# An antibody Fv against the helix and tail of a DUF7669 protein

The starting design is an antibody Fv that sits across two features of a DUF7669 domain-containing protein from Deinococcus. Its light chain (LC) lies along the target's N-terminal helix, and its heavy chain (HC) meets the C-terminal tail. All the structures and binding outcomes here are computed predictions, and none has been measured in an assay.

Target sequence: MTCRDEILSVIRRLIQDRPDGEFGLSEVIQAMRTERSPYHKGTIMSYITSFMCANAPSARYRKYNDLERVGRGRYRLREPHWLPS

Starting design: VH: DVQLQESGPSLVKPSQTLSLTCSVTGDSVSTRYWSWIRKFPGNRLEYMGYVAYRGEPDYNPSLKSRISITRDTSKNQYYLDLNSVTTEDTATYYCANPKRNYWGQGTLVTVSA VL: DIVLTQSPATLSVTPGNSVSLSCRASQSVLKDLHWYQQKSHESPRLLIKFANQLASGIPSRFSGSGSGTDFTLSINSVETEDFGMYFCQQALSKPLTFGGGTKLEIK

This is the structural model for those sequences.
């Protein structure tokens, strides 16, 4: 079980009924805190803004292409990297 | 209303390729991901894979060497090709988008000499 | 692969009584666990998404609970139309996998 797994699970639940598939960074952090995630806020932020973001400002830390940034603090889950539900 | 309809042969011989078509009406094959799921005798379900709206497939690793899922956006169809079938591939095949509760009626394909 | 073990394999119930169906995962799937119903000669139907959320059009007598590895589908006051197969499915990790099913039948 990884931080990425928890983030993606939370994102899927947050966006399930959103036509644009968009979410805010703060929404994910709050949801993970409510679900008592063991991961520190800073770790979660790094995953969303850098490690998991395909168009992060710097590609130096990118590991995955799960997300794209669509505005200030705003992200979207990418296709085809969505897990089917 | 969205409708999915499987079509293809009901009988395939071992070692041949099983080829099925899913015809989609009421929605565009280019706007969603679309899956193939099969149900074996004895009620075991297997998620076979999907094609994403940009045409990229994703396959169950157990089938990866034998499976191809493709689409034709001009016909609004997507396809399953399963190579080198054996009797163990006998199943009812569904095209589906389970998240949206879209399912075809299912088509029984029997693999028999 | 994540194995989902459903129990019991068959559950006999008199209409009007309530039942619970179990699904256990071989490792945590968080809340990424869905429930499907399949009646004889029909295609599967989504009942519960994300462990505990009722899918659109599903009667409120159905409910789900659990997270991690232990999940439950509950049917309050079973109706005759509820008999059939019930499958859990995890969507956390590829490949997506289904449980072996529970048959709900009339007692």
């Amino acid at each position: 079980m990884t931080c990425r797994d928890e983030i993606l699970s939370v994102i899927r639940r947050l966006i399930q009924d959103r036509p644009d598939g968009e979410f805010g960074l703060s929404e994910v952090i709050q949801a993970m805190r409510t679900e008592r995630s063991p991961y520190h806020k800073g770790t979660i932020m790094s995953y969303i803004t850098s490690f998991m973001c395909a168009n992060a400002p710097s590609a130096r830390y990118r590991k995955y292409n799960d997300l794209e940034r669509v505005g200030r603090g705003r992200y979207r889950l990418r296709e085809p990297h969505w897990l089917p539900s | 209303d969205v409708q999915l309809q499987e079509s293809g042969p009901s009988l395939v011989k071992p070692s041949q390729t099983l080829s099925l078509t899913c015809s989609v009406t009421g929605d565009s094959v280019s706007t969603r991901y679309w899956s193939w799921i099969r149900k074996f005798p004895g009620n075991r379900l297997e998620y076979m894979g999907y094609v994403a709206y940009r045409g990229e497939p994703d396959y169950n690793p157990s089938l990866k060497s034998r499976i191809s899922i493709t689409r034709d956006t001009s016909k609004n169809q997507y396809y399953l090709d399963l190579n080198s079938v054996t009797t163990e591939d006998t199943a009812t095949y569904y095209c589906a988008n389970p998240k949206r509760n879209y399912w075809g009626q299912g088509t029984l394909v029997t693999v028999s000499a | 692969d994540i194995v989902l073990t459903q129990s019991p394999a068959t559950l006999s119930v008199t209409p009007g009584n309530s039942v619970s169906l179990s699904c256990r995962a071989s490792q945590s799937v968080l809340k990424d666990l869905h429930w499907y119903q399949q009646k004889s000669h029909e295609s599967p139907r989504l009942l519960i998404k994300f462990a505990n959320q009722l899918a659109s059009g599903i009667p409120s007598r159905f409910s789900g609970s659990g997270s991690g590895t232990d999940f439950t589908l509950s049917i309050n006051s079973v109706e005759t139309e509820d008999f059939g197969m019930y499958f859990c499915q995890q969507a956390l990790s590829k490949p997506l996998t289904f449980g072996g099913g529970t048959k709900l039948e009339i007692k």

Numbering is sequential along each chain and follows no antibody scheme. Binder residues carry HC or LC, and unprefixed residues are the target's.

At the beginning of the helix, LC L30 rests against M1, D5, E6 and S9. LC D32 hydrogen-bonds to S9 and forms salt bridges with R12 and R13, while LC K31 leans on R13. Further along, LC F50 covers R12, R13 and Q16. Both LC Q53 and LC K49 hydrogen-bond to Q16, and the lysine also pairs with D17. The tail is held more sparsely, by HC Y33 at P84 and S85 and by HC K99 at S85.

Each trial edits the best design so far, the parent, and is judged against it.

## CDR-H1 and CDR-L1

Trial 1 makes HC Y33F, removing the hydroxyl from a tyrosine that lies against P84 and hydrogen-bonds to the S85 backbone. The edit is predicted to render the binder about as potent as before, and the parent stays. The phenylalanine only grazes P80. Since the old contacts go at little cost, they probably contribute little in this pose.

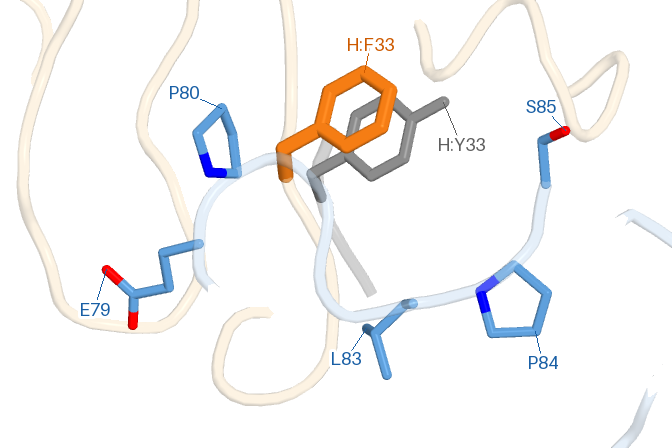
HC Y33F near target E79, P80 and L83 to S85, with the old side chain gray, the new one orange and target residues blue. These views use one predicted model apiece and draw its polar contacts as dashes; only those that persist from model to model count as bonds in the text.

Trial 2 combines HC Y33F with LC D32S. Besides the tyrosine at P84 and S85, this replaces the aspartate that engages S9, R12 and R13. The variant's predicted affinity is far lower than the parent's, and it is dropped. No reliable pose emerges. Because HC Y33F alone is roughly neutral, suspicion falls on LC D32S: a short, uncharged serine cannot replace a carboxylate beside arginines.

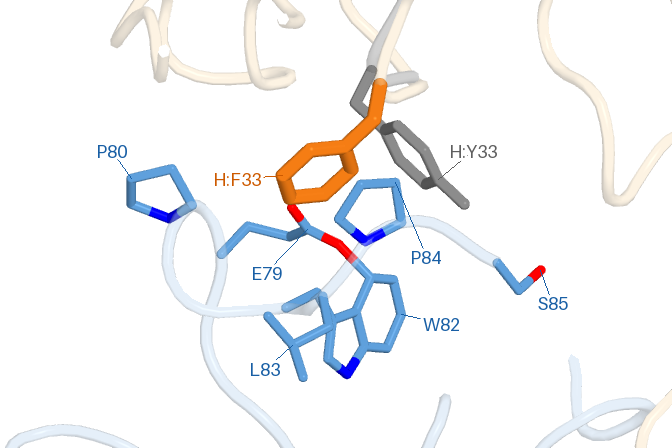
HC Y33F, with the variant overlaid on the parent's pose, beside target E79, P80 and W82 to S85.

Trial 3 makes LC L30N/D32E, changing the leucine against M1, D5, E6 and S9 and the aspartate paired with R12 and R13. As a result, predicted affinity decreases sharply, and neither edit is kept. The binder cannot be placed with confidence. Glutamate keeps the charge but may carry it too far out, and asparagine gives up nonpolar surface. Either could be responsible.

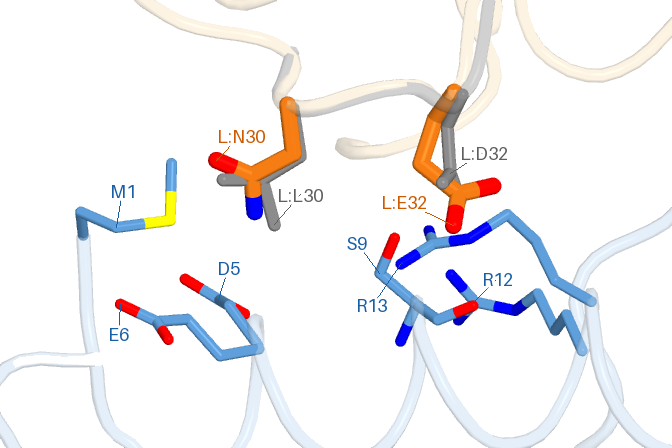
LC L30N/D32E superimposed on the parent's pose, with target M1, D5, E6, S9, R12 and R13.

## Around P80 to W82, and along the helix

Trial 4 makes HC Y50E/R54S in CDR-H2. The tyrosine only brushes P80 and W82, and the arginine has no consistent partner. Swapping in this pair leaves a weaker predicted binder, so the parent stands. HC E50 just reaches H81, and HC S54 finds no steady contact. These contacts explain little, though a charge next to the tail's nonpolar rings may be costly to desolvate.

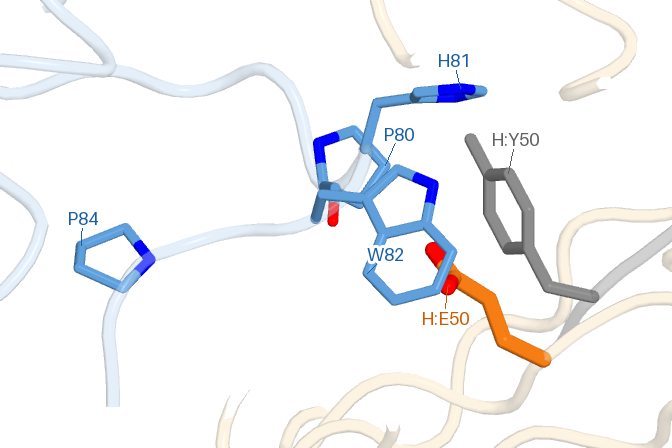
HC Y50E beside target P80, H81, W82 and P84.

Trial 5 pairs HC Y33N with LC L30I. The tyrosine contacts P84 and the S85 backbone, and the leucine covers M1, D5, E6 and S9. This variant is predicted to gain affinity and becomes the parent.

HC N33 hydrogen-bonds to the P80 backbone, a job well suited to a short amide. LC I30 keeps the leucine's partners, and nearby LC S28 now touches M1, although LC D32 loses its salt bridge to R13. The gain could come from the new hold on the tail, a better fit of the branched isoleucine, or both.

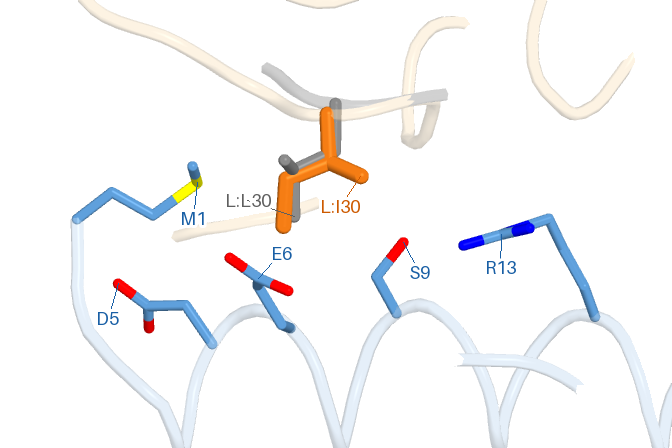
LC L30I with target M1, D5, E6, S9 and R13.

Trial 6 makes HC Y50V alone. In the current parent, this tyrosine lies against H81 and hydrogen-bonds to its backbone. The edit renders the binder more potent in the prediction and is carried forward. The valine itself merely skims W82, but the framework residue HC Y47 now settles against that tryptophan. The likely benefit is room: a small, uncharged side chain may let the tail seat better, and that seems to be worth more than the lost hydrogen bond.

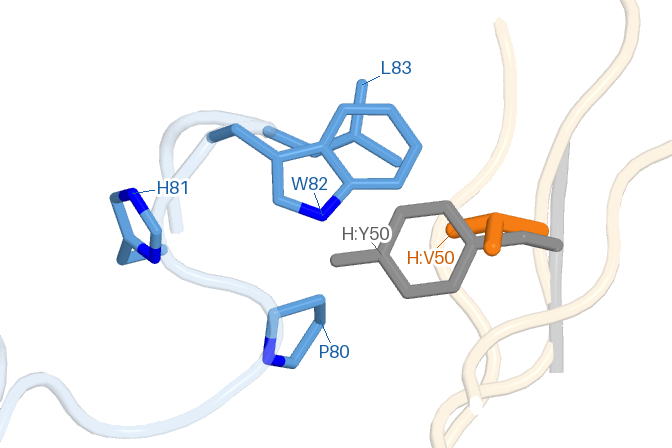
HC Y50V next to target P80, H81, W82 and L83.

Trial 7 makes LC K31L/L96F. The lysine rests on R13, and the leucine, in CDR-L3, touches W82. The variant's predicted affinity is higher than the parent's, so both edits join the design.

The pose shifts. LC L31 still lies on R13, while LC F96 meets H81. HC Y47 moves from W82 to H81, where it both packs and hydrogen-bonds, and HC N33 adds a bond to the L83 backbone. LC I30 lets go of D5. Leucine plausibly covers the arginine without lysine's charge repulsion, and phenylalanine may help give H81 an aromatic niche, but their contributions cannot be separated.

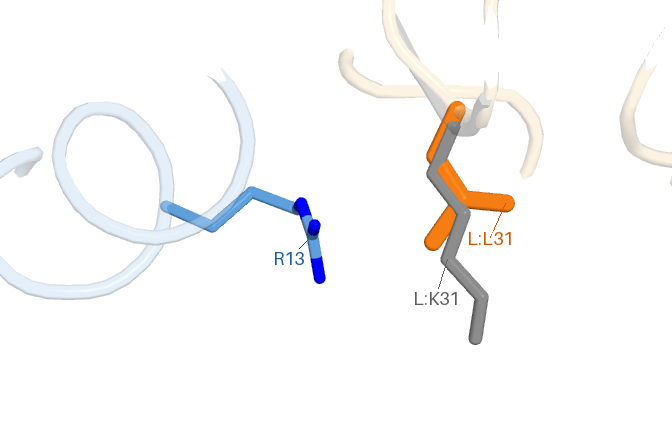
LC K31L against target R13.

## The ends of the helix and the tip of the tail

Trial 8 combines HC R54N with LC I30G. The arginine now forms a salt bridge with E68, though it also sits near the like-charged R76, and the isoleucine covers M1, E6 and S9. With these edits, computed affinity decreases steeply, and the parent is retained.

HC N54 has no stable partner, and LC G30 hardly reaches M1. LC L92 picks up M1, but HC Y53 loses S85 and LC F50 loses W82. Glycine removes packing surface and may loosen CDR-L1, while the missing salt bridge could add to the cost.

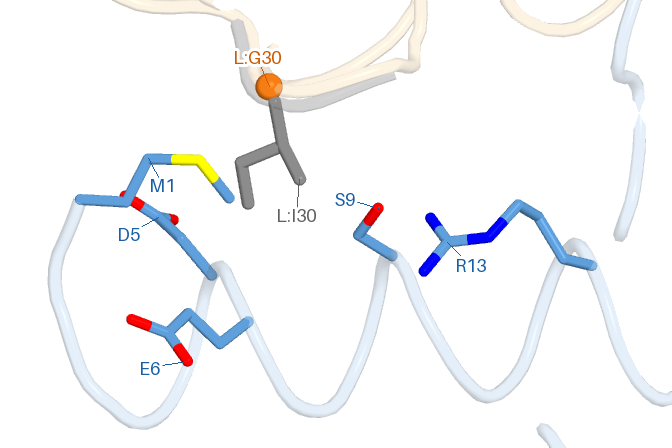
LC I30G facing target M1, D5, E6, S9 and R13.

Trial 9 makes HC R100E and LC K49T. The arginine lies against S85, and the framework lysine hydrogen-bonds to Q16. Swapping these in is expected to leave a much weaker binder, and they are set aside.

Locally, little seems amiss. HC E100 touches and hydrogen-bonds to S85, LC T49 keeps the Q16 bond, and HC K99 gains a salt bridge to D17. Elsewhere, however, HC N33 loses its bonds to the P80 and L83 backbone, and HC Y47 loses its bond to H81. The penalty may therefore lie in a disturbed tail, with either edit the possible trigger.

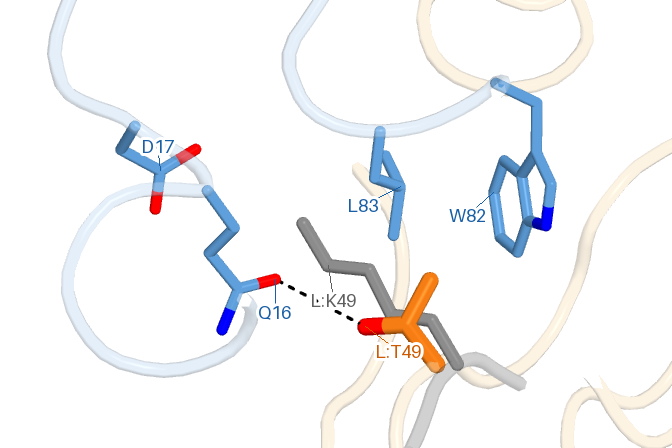
LC K49T among target Q16, D17, W82 and L83.

## The light chain around R12 and W82

Trial 10 pairs HC Y53T with LC A91N. The tyrosine lies over L83 and S85, while the alanine touches W82 and bonds to R12 through its own backbone. The variant is predicted to lose affinity and is not kept.

HC T53 now hydrogen-bonds to E79 through both backbone and side chain. LC N91 keeps the R12 bond but contacts P84 in place of W82. LC H34 also loses W82, and the bonds from HC N33 to L83 and HC Y47 to H81 disappear. The new polar contacts apparently fail to make up for a less well seated tail.

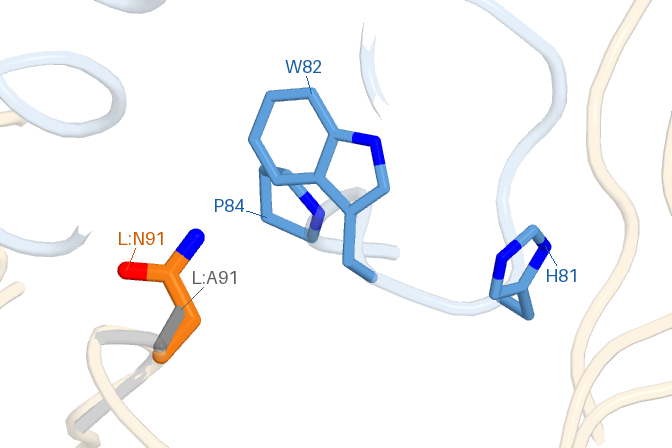
LC A91N with target H81, W82 and P84.

Trial 11 makes LC A91W alone, replacing that same methyl group beside W82 with an indole. This renders the binder far less potent by prediction, so the alanine stays. LC W91 retains the backbone bond to R12 and contacts both H81 and W82, while HC K99 loses its bond to the Q16 backbone. The contacts alone hardly explain so large a drop. Most likely the bulky ring takes up space that the tail needs.

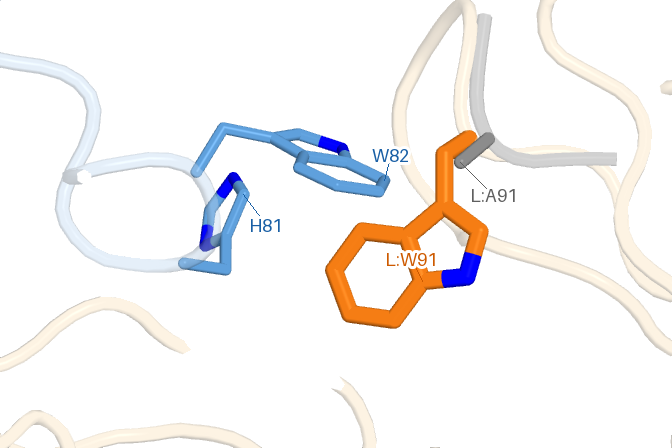
LC A91W beside target H81 and W82.

Trial 12 makes LC F50K in CDR-L2. This phenylalanine spans helix and tail, touching R12, R13, Q16 and W82. Modelled affinity for the variant is far lower than for the parent, which remains in place. The prediction does not settle on a pose. With only one edit, the inference is fairly direct: lysine removes a flat packing surface and brings positive charge to an arginine-rich patch.

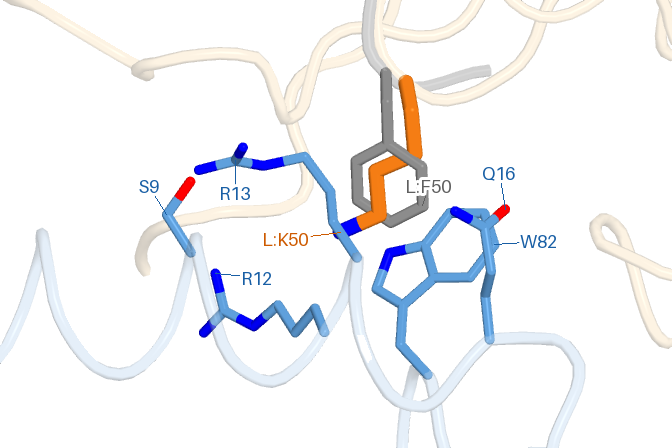
LC F50K laid over the parent's pose, with target S9, R12, R13, Q16 and W82.

Trial 13 combines HC N97Y with LC L92W. The asparagine hydrogen-bonds to the S85 backbone, and the leucine touches D5 while its backbone bonds to R12. As a result of the pair, predicted affinity falls a long way, and both are discarded. There is no trustworthy pose to inspect. Both replacements are much larger than the originals, so crowding at either site is a reasonable guess.

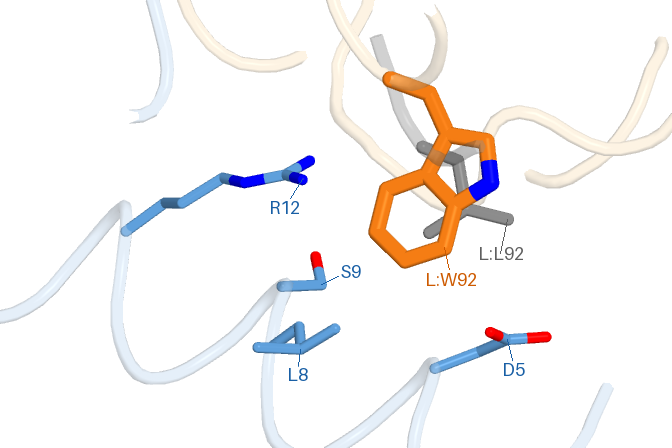
LC L92W near target D5, L8, S9 and R12.

## The surroundings of P80 and Q16

Trial 14 makes HC N33Y/V50Y, restoring both starting tyrosines. In the parent, the asparagine bonds to the backbone at P80 and L83, and the valine rests on P80. Swapping the tyrosines back leaves a far weaker predicted binder, so the smaller residues remain.

Both rings contact P80, HC Y50 bonds to its backbone, and LC H34 gains a hydrogen bond to W82. Yet HC Y47 loses H81 altogether, and HC Y53 loses S85. As in trial 6, it seems that a large ring here can make its own contacts while keeping the tail from its other partners.

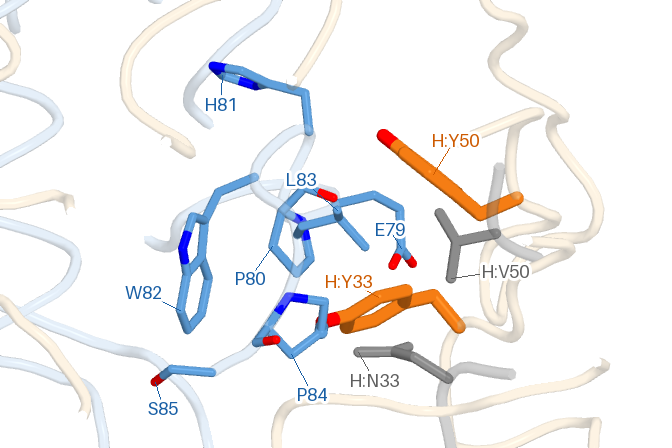
HC N33Y/V50Y along target residues E79 to S85.

Trial 15 makes HC A52E and LC Q53R. The alanine sits against P80, and the glutamine hydrogen-bonds to Q16. This variant is expected to lose a great deal of affinity, and the parent is unchanged. Its placement is too uncertain to read contacts from. Glutamate may be too large and polar for a spot against proline, and arginine may be repelled by R13.

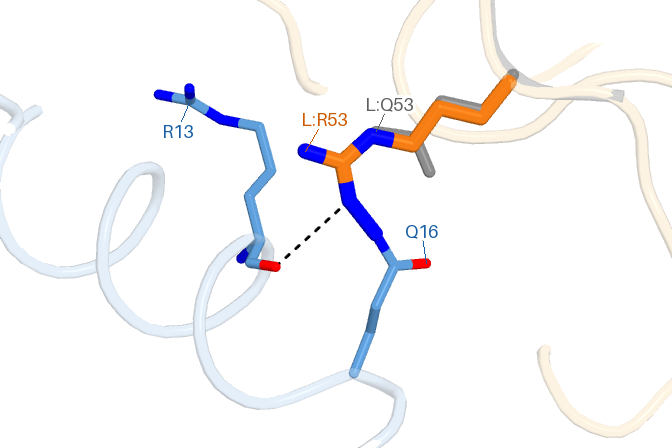
LC Q53R mapped onto the parent's pose, beside target R13 and Q16.

## The start of the helix and the tail from H81

Trial 16 pairs HC Y53S with LC I30F. The tyrosine covers L83 and S85, and the isoleucine covers M1, E6 and S9. The edits are predicted to render the binder less potent and are not adopted.

LC F30 keeps those partners and adds D5, whereas HC S53 makes no lasting contact. The tail's contacts rearrange: HC N33 meets P84, and HC Y47 and HC P98 meet W82, but the hydrogen bonds from HC N33 to P80 and L83 and from HC Y47 to H81 are gone. Added packing seems a poor trade for those bonds, whichever edit causes it.

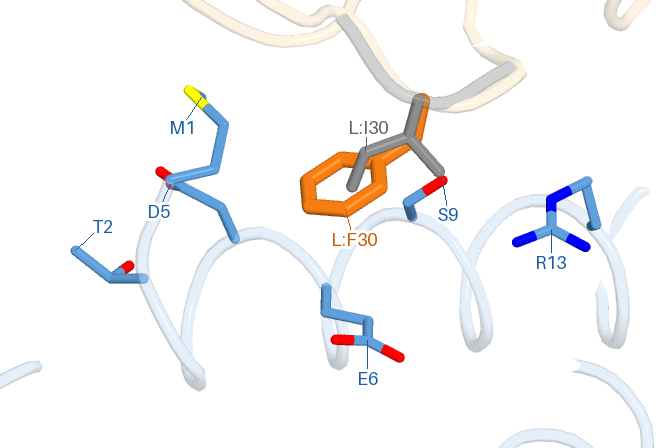
LC I30F with target M1, T2, D5, E6, S9 and R13.

Trial 17 makes LC L92E/F96Q in CDR-L3. The leucine lies against D5 with its backbone bonded to R12, and the phenylalanine lies against H81. The variant's computed affinity is far below the parent's, and it is rejected. No dependable pose is found. A carboxylate near D5 would probably be repelled, and glutamine offers H81 no aromatic face, so either edit could contribute.

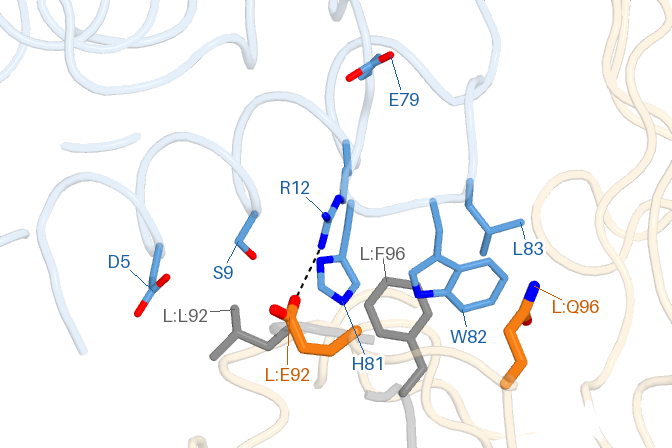
LC L92E/F96Q with target D5, S9, R12, E79 and H81 to L83.

## The whole interface

The best design is the one from trial 7, which carries HC Y33N/Y50V and LC L30I/K31L/L96F. It is predicted to bind far better than the start, and its interface is modelled with confidence.

Final design: VH: DVQLQESGPSLVKPSQTLSLTCSVTGDSVSTRNWSWIRKFPGNRLEYMGVVAYRGEPDYNPSLKSRISITRDTSKNQYYLDLNSVTTEDTATYYCANPKRNYWGQGTLVTVSA VL: DIVLTQSPATLSVTPGNSVSLSCRASQSVILDLHWYQQKSHESPRLLIKFANQLASGIPSRFSGSGSGTDFTLSINSVETEDFGMYFCQQALSKPFTFGGGTKLEIK

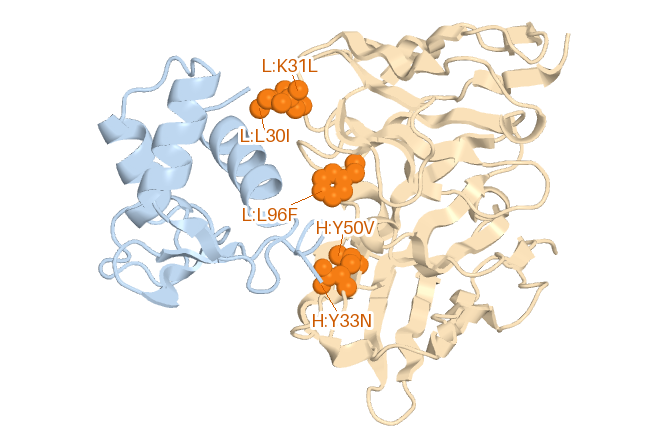
The final complex, with the target pale blue, the binder pale orange and the side chains that differ from the start as orange spheres.

On the helix, the predictions favor a short acidic side chain amid nonpolar ones. The clearest cases are LC D32, facing S9 and R12, and LC F50, whose ring spans the arginines and W82. The favored design also has aliphatic residues at LC 30, LC 31 and LC 92, and hydrogen-bonding partners for Q16 at LC 49 and LC 53, though these positions are tested only in paired edits.

At the tail, the predictions favor room and well-placed hydrogen bonds. Single edits support small nonpolar residues at HC 50 and LC 91. Less directly, the results favor asparagine at HC 33 for the P80 and L83 backbone, aromatics at HC 47 and LC 96 around H81, and tyrosine at HC 53 over L83 and S85.

They argue against bulk at LC 91, restoring tyrosines at HC 33 and HC 50 together, and positive charge at LC 50. More tentatively, they disfavor changing LC D32, stripping the nonpolar side chain from LC 30, and putting acids against P80 or D5. An edit that adds local contacts still tends to lower predicted affinity when the tail loses its bonds to HC N33 and HC Y47.